Designing a minibinder against a mixed strand-and-loop face of a nucleotidyltransferase

This site asks a binder to do two kinds of chemistry at once. The target offers the backbone of an exposed strand, which a binder strand can pair with, and beside it a loop-rich surface where greasy side chains (isoleucine, phenylalanine, proline, methionine, tyrosine) sit among polar and charged ones (threonine, asparagine, glutamine, glutamate, lysine). A binder has to cover the greasy patches without leaving polar groups buried and unpaired. The target is a nucleotidyltransferase from Bacteroidota, a member of a broad class of enzymes that transfer nucleotides onto their substrates. No binding was measured: the structures and the outcomes alike were computed by a structure prediction model.

Target sequence: MIPEVFEIWKNFDFEKLEYIIIGGFAVNIYGYNRNTGDMDVFFKDTLENRLKLNKALKASKLIEFPNVETMQFIPGYTDVNIGFGMRLDLMTSVKGLEDISFDELLNNATVVEIAGVKVNFIDYENLIKSKFAANRTKDILDIEELNKVNSKENKLD

Starting minibinder: MITAKELKKILEENGFSMSDEEKYDELAEGIAKNALEIKIEKAGKYTYFVFKLANLSPDKVLVIQVDKKGSFLVFLPDKKTQEKIIKKQ

A model of the two together, with the target as the first chain:
């Protein structure tokens, strides 16, 4: 685990940011280990939460958003360099999950505790739903590999 | 009138680039096609590229904020934020 990633998680938890990790990091926790160049963070789109995001970014010594209250988080137009070839992707909507409230997704989230820090990951079913909606070659591969691992886990050793 | 290639050179000389080449080209072409005014402001740990564009309302600007690590955001500031960026000259 990259220390800079843990520092971000620590600051997210400290500021009580309402967020869910999705994408490649979530694929990793469900049993398909693959390299990922991004940490994809889906966060609740409220004024209060946007302010918490800026506080956490500042505490993590990352870029601060001077217009955080009103800015649009357009894919590719916000790029936060964590270091070591890794970037933080920030988003307020996820394709395929638009019909589920953020609060419901957060209630269903898998919470992992690492060194006393709680980290919220998208639940397995909604991870798969988001991958189906994205429907890229890499997303189909992720679904296939996750199915292999979790089908084996449904069987007794 | 500035070309997208000339704009990218200016951006890169002042600390901004994008690893996604297609989005970078799209951004640079969109700005170059519509640019009425281009300003570069340096304040604290950030560089701000401020663009007045023909395809935006006259009171709006497009801003690229970049830090020394190459982290960036592209946004349309509200009036208060725009005044802070410009008044730091």

The target residues at the site were Thr78 to Asn81 and Arg87 in strands, and Lys61, Ile63 to Asn67, Thr70 to Ile74, Gly76 and Tyr77 in loops. In the starting model, the binder's strand 4 (around residues 70 to 77) did much of the work. Its Phe72 and Val74 paired backbone to backbone with target Asp79 and Tyr77, while Leu73 lay against target Ile63, Phe65, Met71 and Thr78. Around this strand, binder Lys45 formed a salt bridge with target Glu64, binder Tyr46 and Gln65 bonded to the backbone of Glu64, and binder Lys23 reached the target's Pro75–Gly76 turn from helix 2. Each candidate below changed one binder residue and was compared with the parent sequence, meaning the best design up to that point.

The first candidate carried Lys23Glu, on helix 2, and was predicted to weaken binding. In the parent sequence, the Lys23 side chain hydrogen-bonded to the backbone of target Pro75 and lay against Gly76. The model could not place the variant reliably, so its new contacts are unknown. The reversal of charge probably cost the lysine's hydrogen bond. The parent sequence stayed as it was.

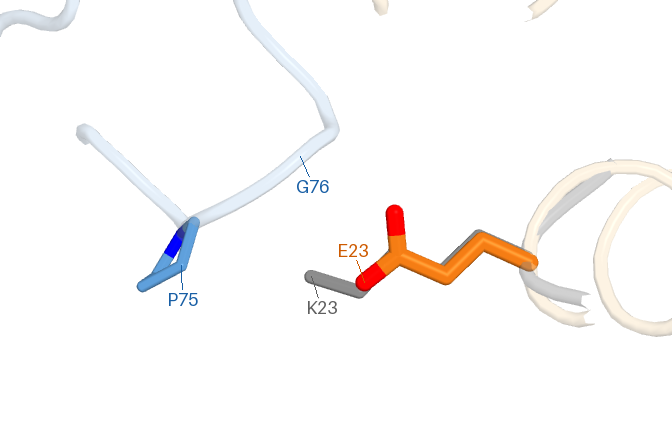
Lys23Glu laid onto the earlier design's pose, with the old side chain in gray, the new one in orange and target residues Pro75 and Gly76 in blue. Each close-up shows one of several predicted models, with close polar atoms joined by dashes; the text follows the consensus of the predictions, so the two can differ.

The next candidate, with Leu27Met, also on helix 2, was predicted to be harmless, scoring about level with the parent sequence, which was kept. Leu27 only grazed target Tyr77, and Met27 did the same. Exchanging one greasy side chain for another of similar size at the rim of the contact probably changed little.

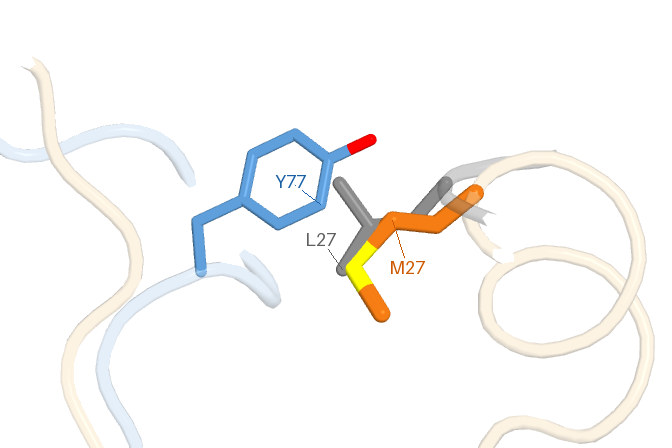
Leu27Met beside target residue Tyr77.

Val74Ser, in the middle of binder strand 4, made a candidate that the calculation neither favored nor disfavored. Val74 had paired through its backbone with target Tyr77 and rested on that residue's side chain. Ser74 kept the pairing, added a backbone pair with target Ile74, and bonded through its side chain to the backbone of Tyr77. Elsewhere, binder Lys23 and Lys69 lost their side-chain bonds to the target backbone. Serine is small and polar, so it could plausibly take valine's place without disturbing the strand. The parent sequence was retained.

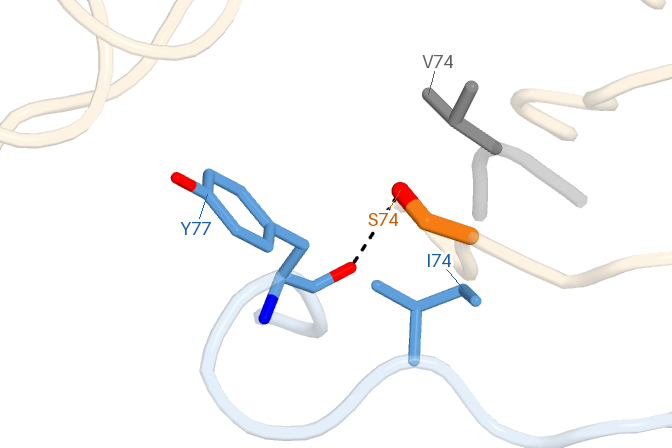
Val74Ser with target residues Ile74 and Tyr77.

Two residues earlier on the same strand, Phe72Met gave a candidate with no clear predicted gain or loss, and it was not carried forward. Phe72 had covered target Tyr77 and Asp79 while its backbone paired with Asp79. Met72 kept the pairing and the Tyr77 contact but lost the packing on Asp79. The pose shifted: binder Met18 moved onto Asp79, binder Ser17 and Ser19 gained backbone hydrogen bonds to Arg87 and Asp79, and Val74 lost its pairing with Tyr77. Methionine is also greasy, which may be why the exchange was tolerated.

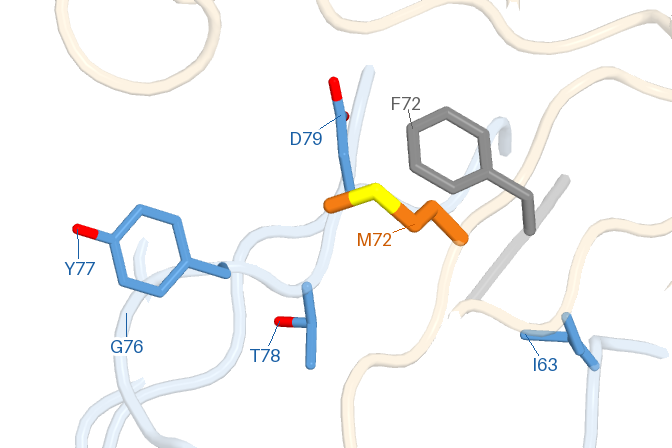
Phe72Met with target residues Ile63, Gly76, Tyr77, Thr78 and Asp79.

Ser71Pro, at the start of the strand's contact with the target, was strongly disfavored by the calculation, so the parent sequence stood. Ser71 had rested on target Ile63 and Val80, and its side chain had bonded to the backbone of Asn81. No reliable placement was obtained for the proline variant. Proline generally fits poorly within a strand and has no hydroxyl to replace the one on serine, a likely reason for the large drop.

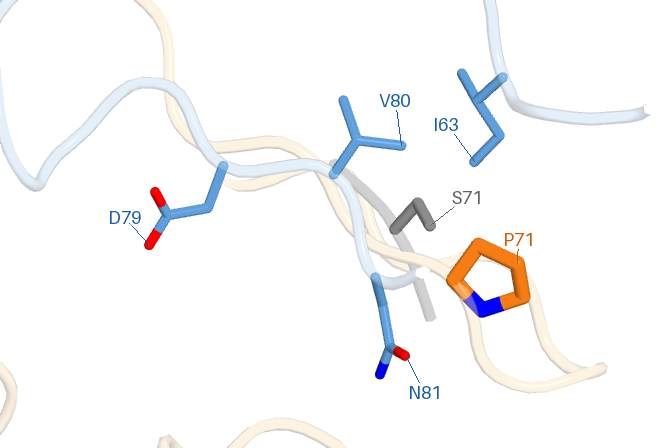
Ser71Pro with target residues Ile63, Asp79, Val80 and Asn81.

At the far end of strand 4, Pro77Glu produced a candidate that was a far better predicted binder, and it became the new parent sequence. Pro77 had made only marginal contact with target Asn67. Glu77 instead hydrogen-bonded to target Thr70 and lay against it. On helix 2, binder Lys23 shifted its side-chain bond from the backbone of Pro75 to that of Gly76, and its own backbone bonded to Tyr77. Some packing by binder Phe75 and Thr81 on the Asn67 and Pro66 region was lost. Replacing a nonpolar ring with a polar side chain beside a threonine may account for much of the gain.

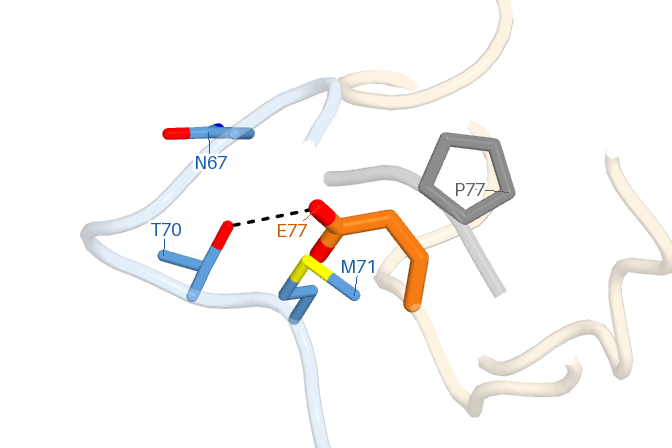
Pro77Glu with target residues Asn67, Thr70 and Met71.

Glu12Lys, on helix 1, was predicted to make no real difference, and the parent sequence was kept. Neither Glu12 nor Lys12 had a steady contact with the target. The residue lay away from the interface, so even a reversed charge had little to act on.

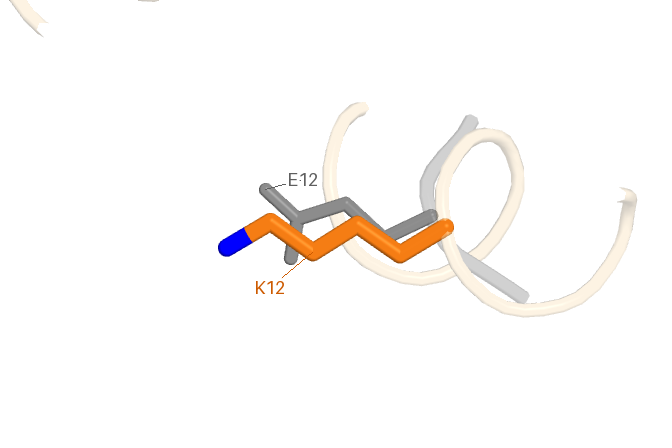
Glu12Lys, with no target residue close enough to be drawn.

Position 77 was then revisited with Glu77Lys, and this candidate was predicted to weaken binding greatly. The parent sequence, with its glutamate, was retained. Lys77 still hydrogen-bonded to target Thr70, and it added a bond to the backbone of Asn67, while binder Lys69 lost its bond to the backbone of Lys61. The bonds at position 77 therefore do not explain the drop. The positive charge is a possible cause, but the contacts do not prove it.

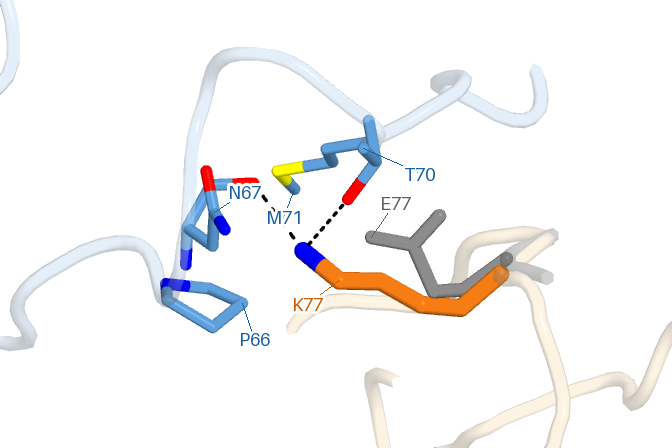
Glu77Lys with target residues Pro66, Asn67, Thr70 and Met71.

Gly70Thr, where the binder enters strand 4, gave a candidate that scored much like the parent sequence, which was not replaced. Gly70 had only skimmed target Asp79. Thr70 of the binder bonded to target Arg87 through both its backbone and its side chain, and binder Asp67 moved against Ile63, while Phe72 lost its contact with Thr78. The added bonds brought no predicted benefit, perhaps because polar contacts near the rim must compete with water.

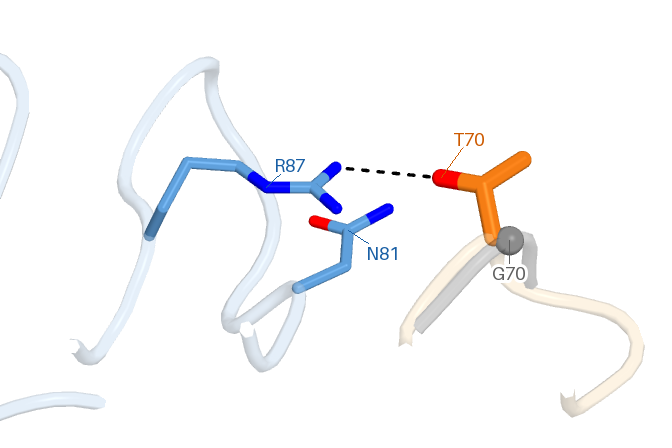
Gly70Thr with target residues Asn81 and Arg87.

In the neighboring strand 3, Leu62Arg yielded a poorer predicted binder, and the parent sequence remained in place. Leu62 had rested on target Ile74. Arg62 still touched that residue, and binder Glu26 gained a hydrogen bond to Tyr77, but binder Leu76 lost its own packing on Ile74. A charged side chain is a poor partner for a greasy isoleucine, which probably outweighed the new bond.

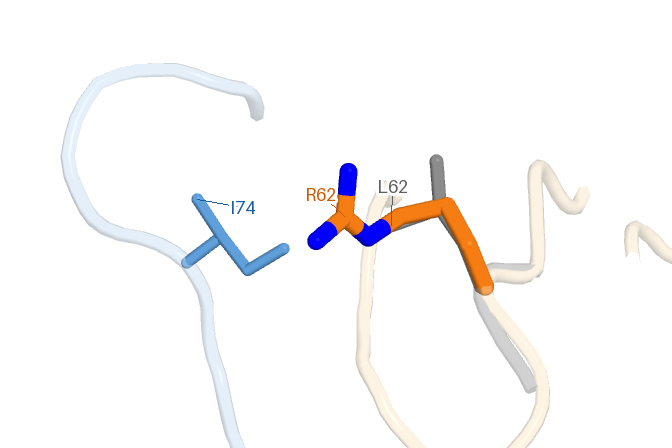
Leu62Arg with target residue Ile74.

Also on strand 3, Gln65Val was predicted to be harmless, leaving the parent sequence unchanged. Gln65 had lain against target Ile63 and Pro66, and its side chain had bonded to the backbone of Glu64. Val65 gave up that bond and kept only a slight contact with Pro66. In partial exchange, binder Tyr46 and Tyr48 settled on Pro66 and binder Asp67 on Ile63. This new packing may have offset the lost hydrogen bond.

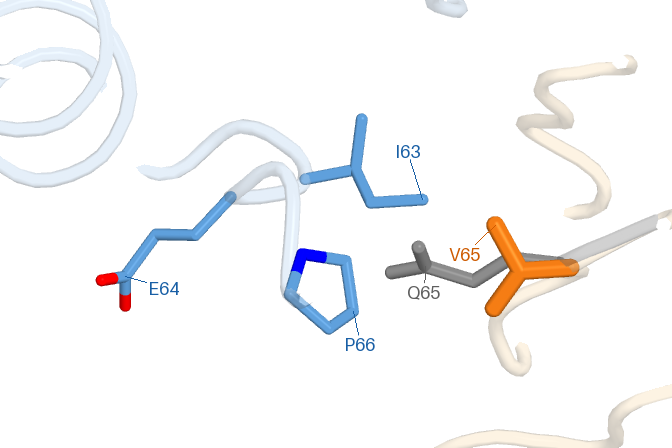
Gln65Val with target residues Ile63, Glu64 and Pro66.

Glu77Thr, a further substitution at the end of strand 4, came out about even with the parent sequence and was not adopted. Where Glu77 had bonded to target Thr70, Thr77 of the binder bonded to both Thr70 and Asn67 and lay against Asn67. Binder Gln82 also gained a hydrogen bond to Asn67, while Phe75 moved from Pro66 to Asn67. A neutral polar side chain seemed to serve about as well as the glutamate, so a negative charge was probably not essential here.

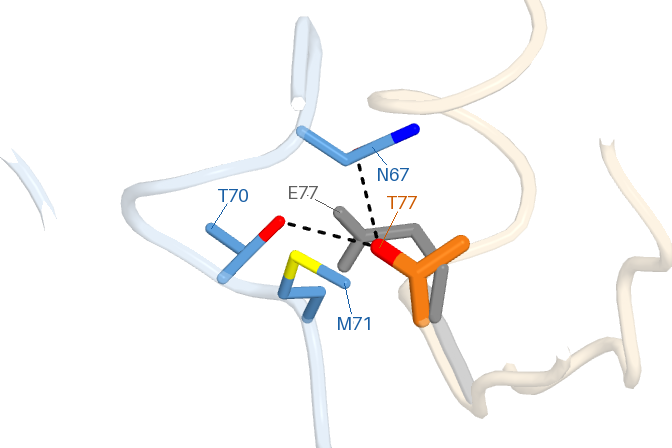
Glu77Thr with target residues Asn67, Thr70 and Met71.

Val74His, in mid-strand, gave a candidate that was far inferior by the score, and the parent sequence was retained. Val74 had paired through its backbone with target Ile74 and Tyr77 and rested on both. His74 kept only the Tyr77 pairing, though its side chain bonded to the backbone of Gly76 and Tyr77. The pose shifted, binder Met18 left Tyr77, and binder Lys23 gave up its bonds to Gly76 and Tyr77 for a salt bridge with target Asp38. The histidine ring was probably too bulky for a place that had accepted valine and serine.

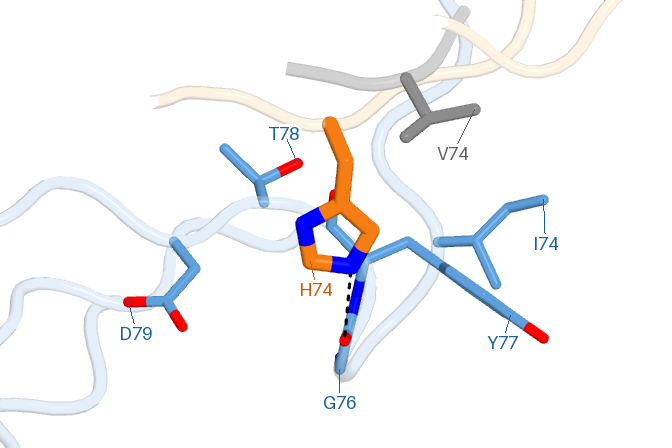
Val74His with target residues Ile74, Gly76, Tyr77, Thr78 and Asp79.

Phe72His, facing the same stretch of target strand, was predicted to be neither helpful nor harmful, and the parent sequence was kept. Phe72 had covered target Tyr77, Thr78 and Asp79. His72 still paired through its backbone with Asp79 and lay against it, and its side chain bonded to the backbone of Tyr77, but Val74 lost its backbone pairing with Tyr77. The new polar bond may have made up for the lost greasy contact.

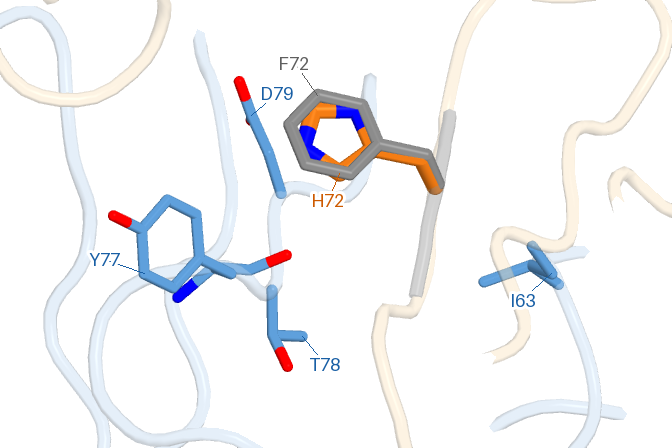
Phe72His with target residues Ile63, Tyr77, Thr78 and Asp79.

On helix 3, Ile85Met gave a candidate that was favored by the calculation, and it became the parent sequence. Ile85 had rested on target Pro66 and Asn67, and Met85 touched the same two residues. Around it, binder Tyr46 gained packing on Pro66 and Phe75 on Asn67, while Gln65 lost its contact with Pro66. Methionine's longer, more flexible side chain may suit this surface better, although the contacts give only weak support for that.

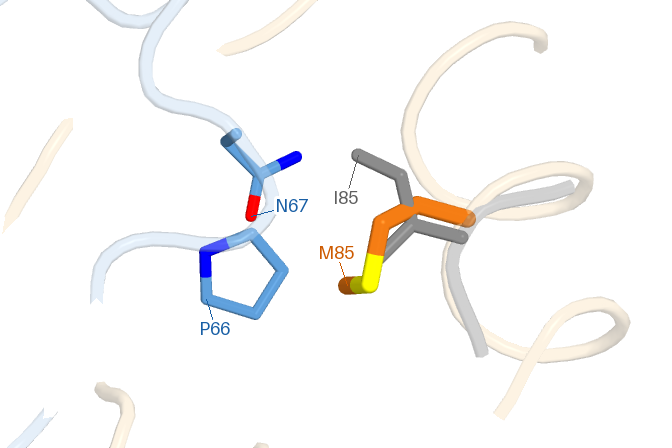
Ile85Met with target residues Pro66 and Asn67.

Leu76Thr, near the end of strand 4, was predicted to be very harmful, and the parent sequence was left as it was. Leu76 had paired through its backbone with target Gln72 and covered both Gln72 and Ile74. Thr76 kept the backbone pairing but lost the side-chain packing. The smaller, more polar threonine probably could not cover the greasy Ile74, even though binder Val74 moved onto it.

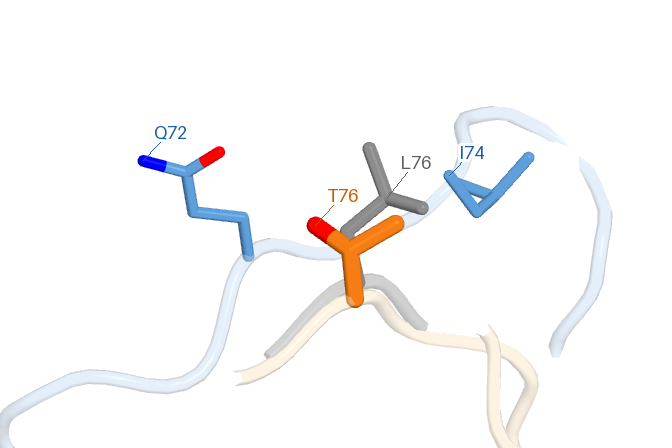
Leu76Thr with target residues Gln72 and Ile74.

Leu73Ser, in the same strand, made a better predicted binder, and this candidate was carried forward. Leu73 had lain against target Phe65, Met71 and Thr78. Ser73 gave up Met71, kept the other two and hydrogen-bonded to Thr78. Binder Gln89 also came to rest on Pro66, while Leu76 lost its packing on Ile74. The match between serine and a polar threonine is a plausible reason for the gain, despite the loss of greasy contact.

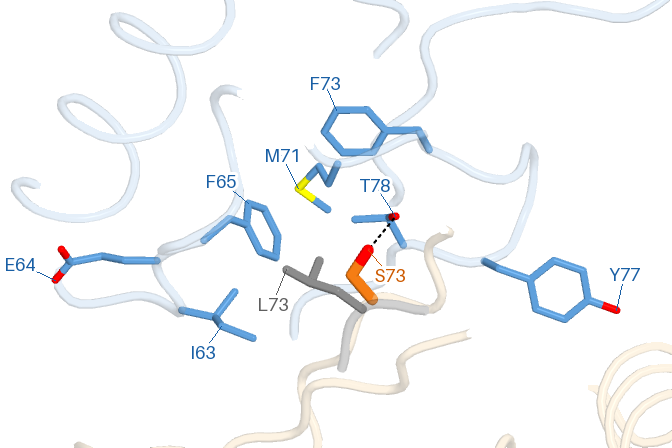
Leu73Ser with target residues Ile63, Glu64, Phe65, Met71, Phe73, Tyr77 and Thr78.

The best design therefore combined Pro77Glu, Ile85Met and Leu73Ser, and it was predicted to bind far better than the starting minibinder.

Final minibinder: MITAKELKKILEENGFSMSDEEKYDELAEGIAKNALEIKIEKAGKYTYFVFKLANLSPDKVLVIQVDKKGSFSVFLEDKKTQEKMIKKQ

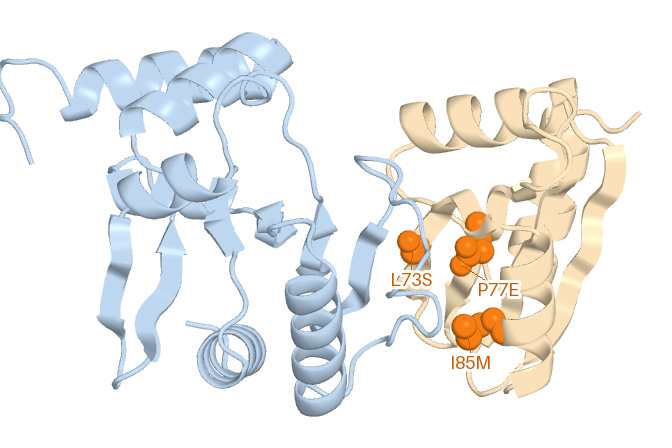
The whole final complex, with the target in pale blue, the binder in pale orange and the side chains that differ from the start as orange spheres.

Taken together, the predictions favored a binder that pairs strand 4 with the target and chooses each side chain by its immediate neighbors. Position 71 called for serine, which bonds to the backbone of target Asn81, and not proline. Position 73 favored a small polar serine beside Thr78 over leucine. Position 74 accepted valine or serine but not histidine, and position 76 needed a greasy leucine over Ile74, where threonine fared badly. At position 77, glutamate and threonine were about equal, while proline and lysine were much poorer; a hydrogen bond to Thr70 was not enough by itself, since lysine made one too.

Outside that strand, the predictions favored lysine over glutamate at position 23, near the Pro75–Gly76 turn, and leucine over arginine at position 62, against Ile74. Methionine was preferred to isoleucine at position 85, over Pro66 and Asn67, for reasons that remain uncertain. Positions 12, 27, 65, 70 and 72 tolerated the substitutions tried there, so they offer room for other needs. The main things to avoid were proline within the pairing strand, bulk at position 74, and a charged or polar side chain where Ile74 needs greasy cover.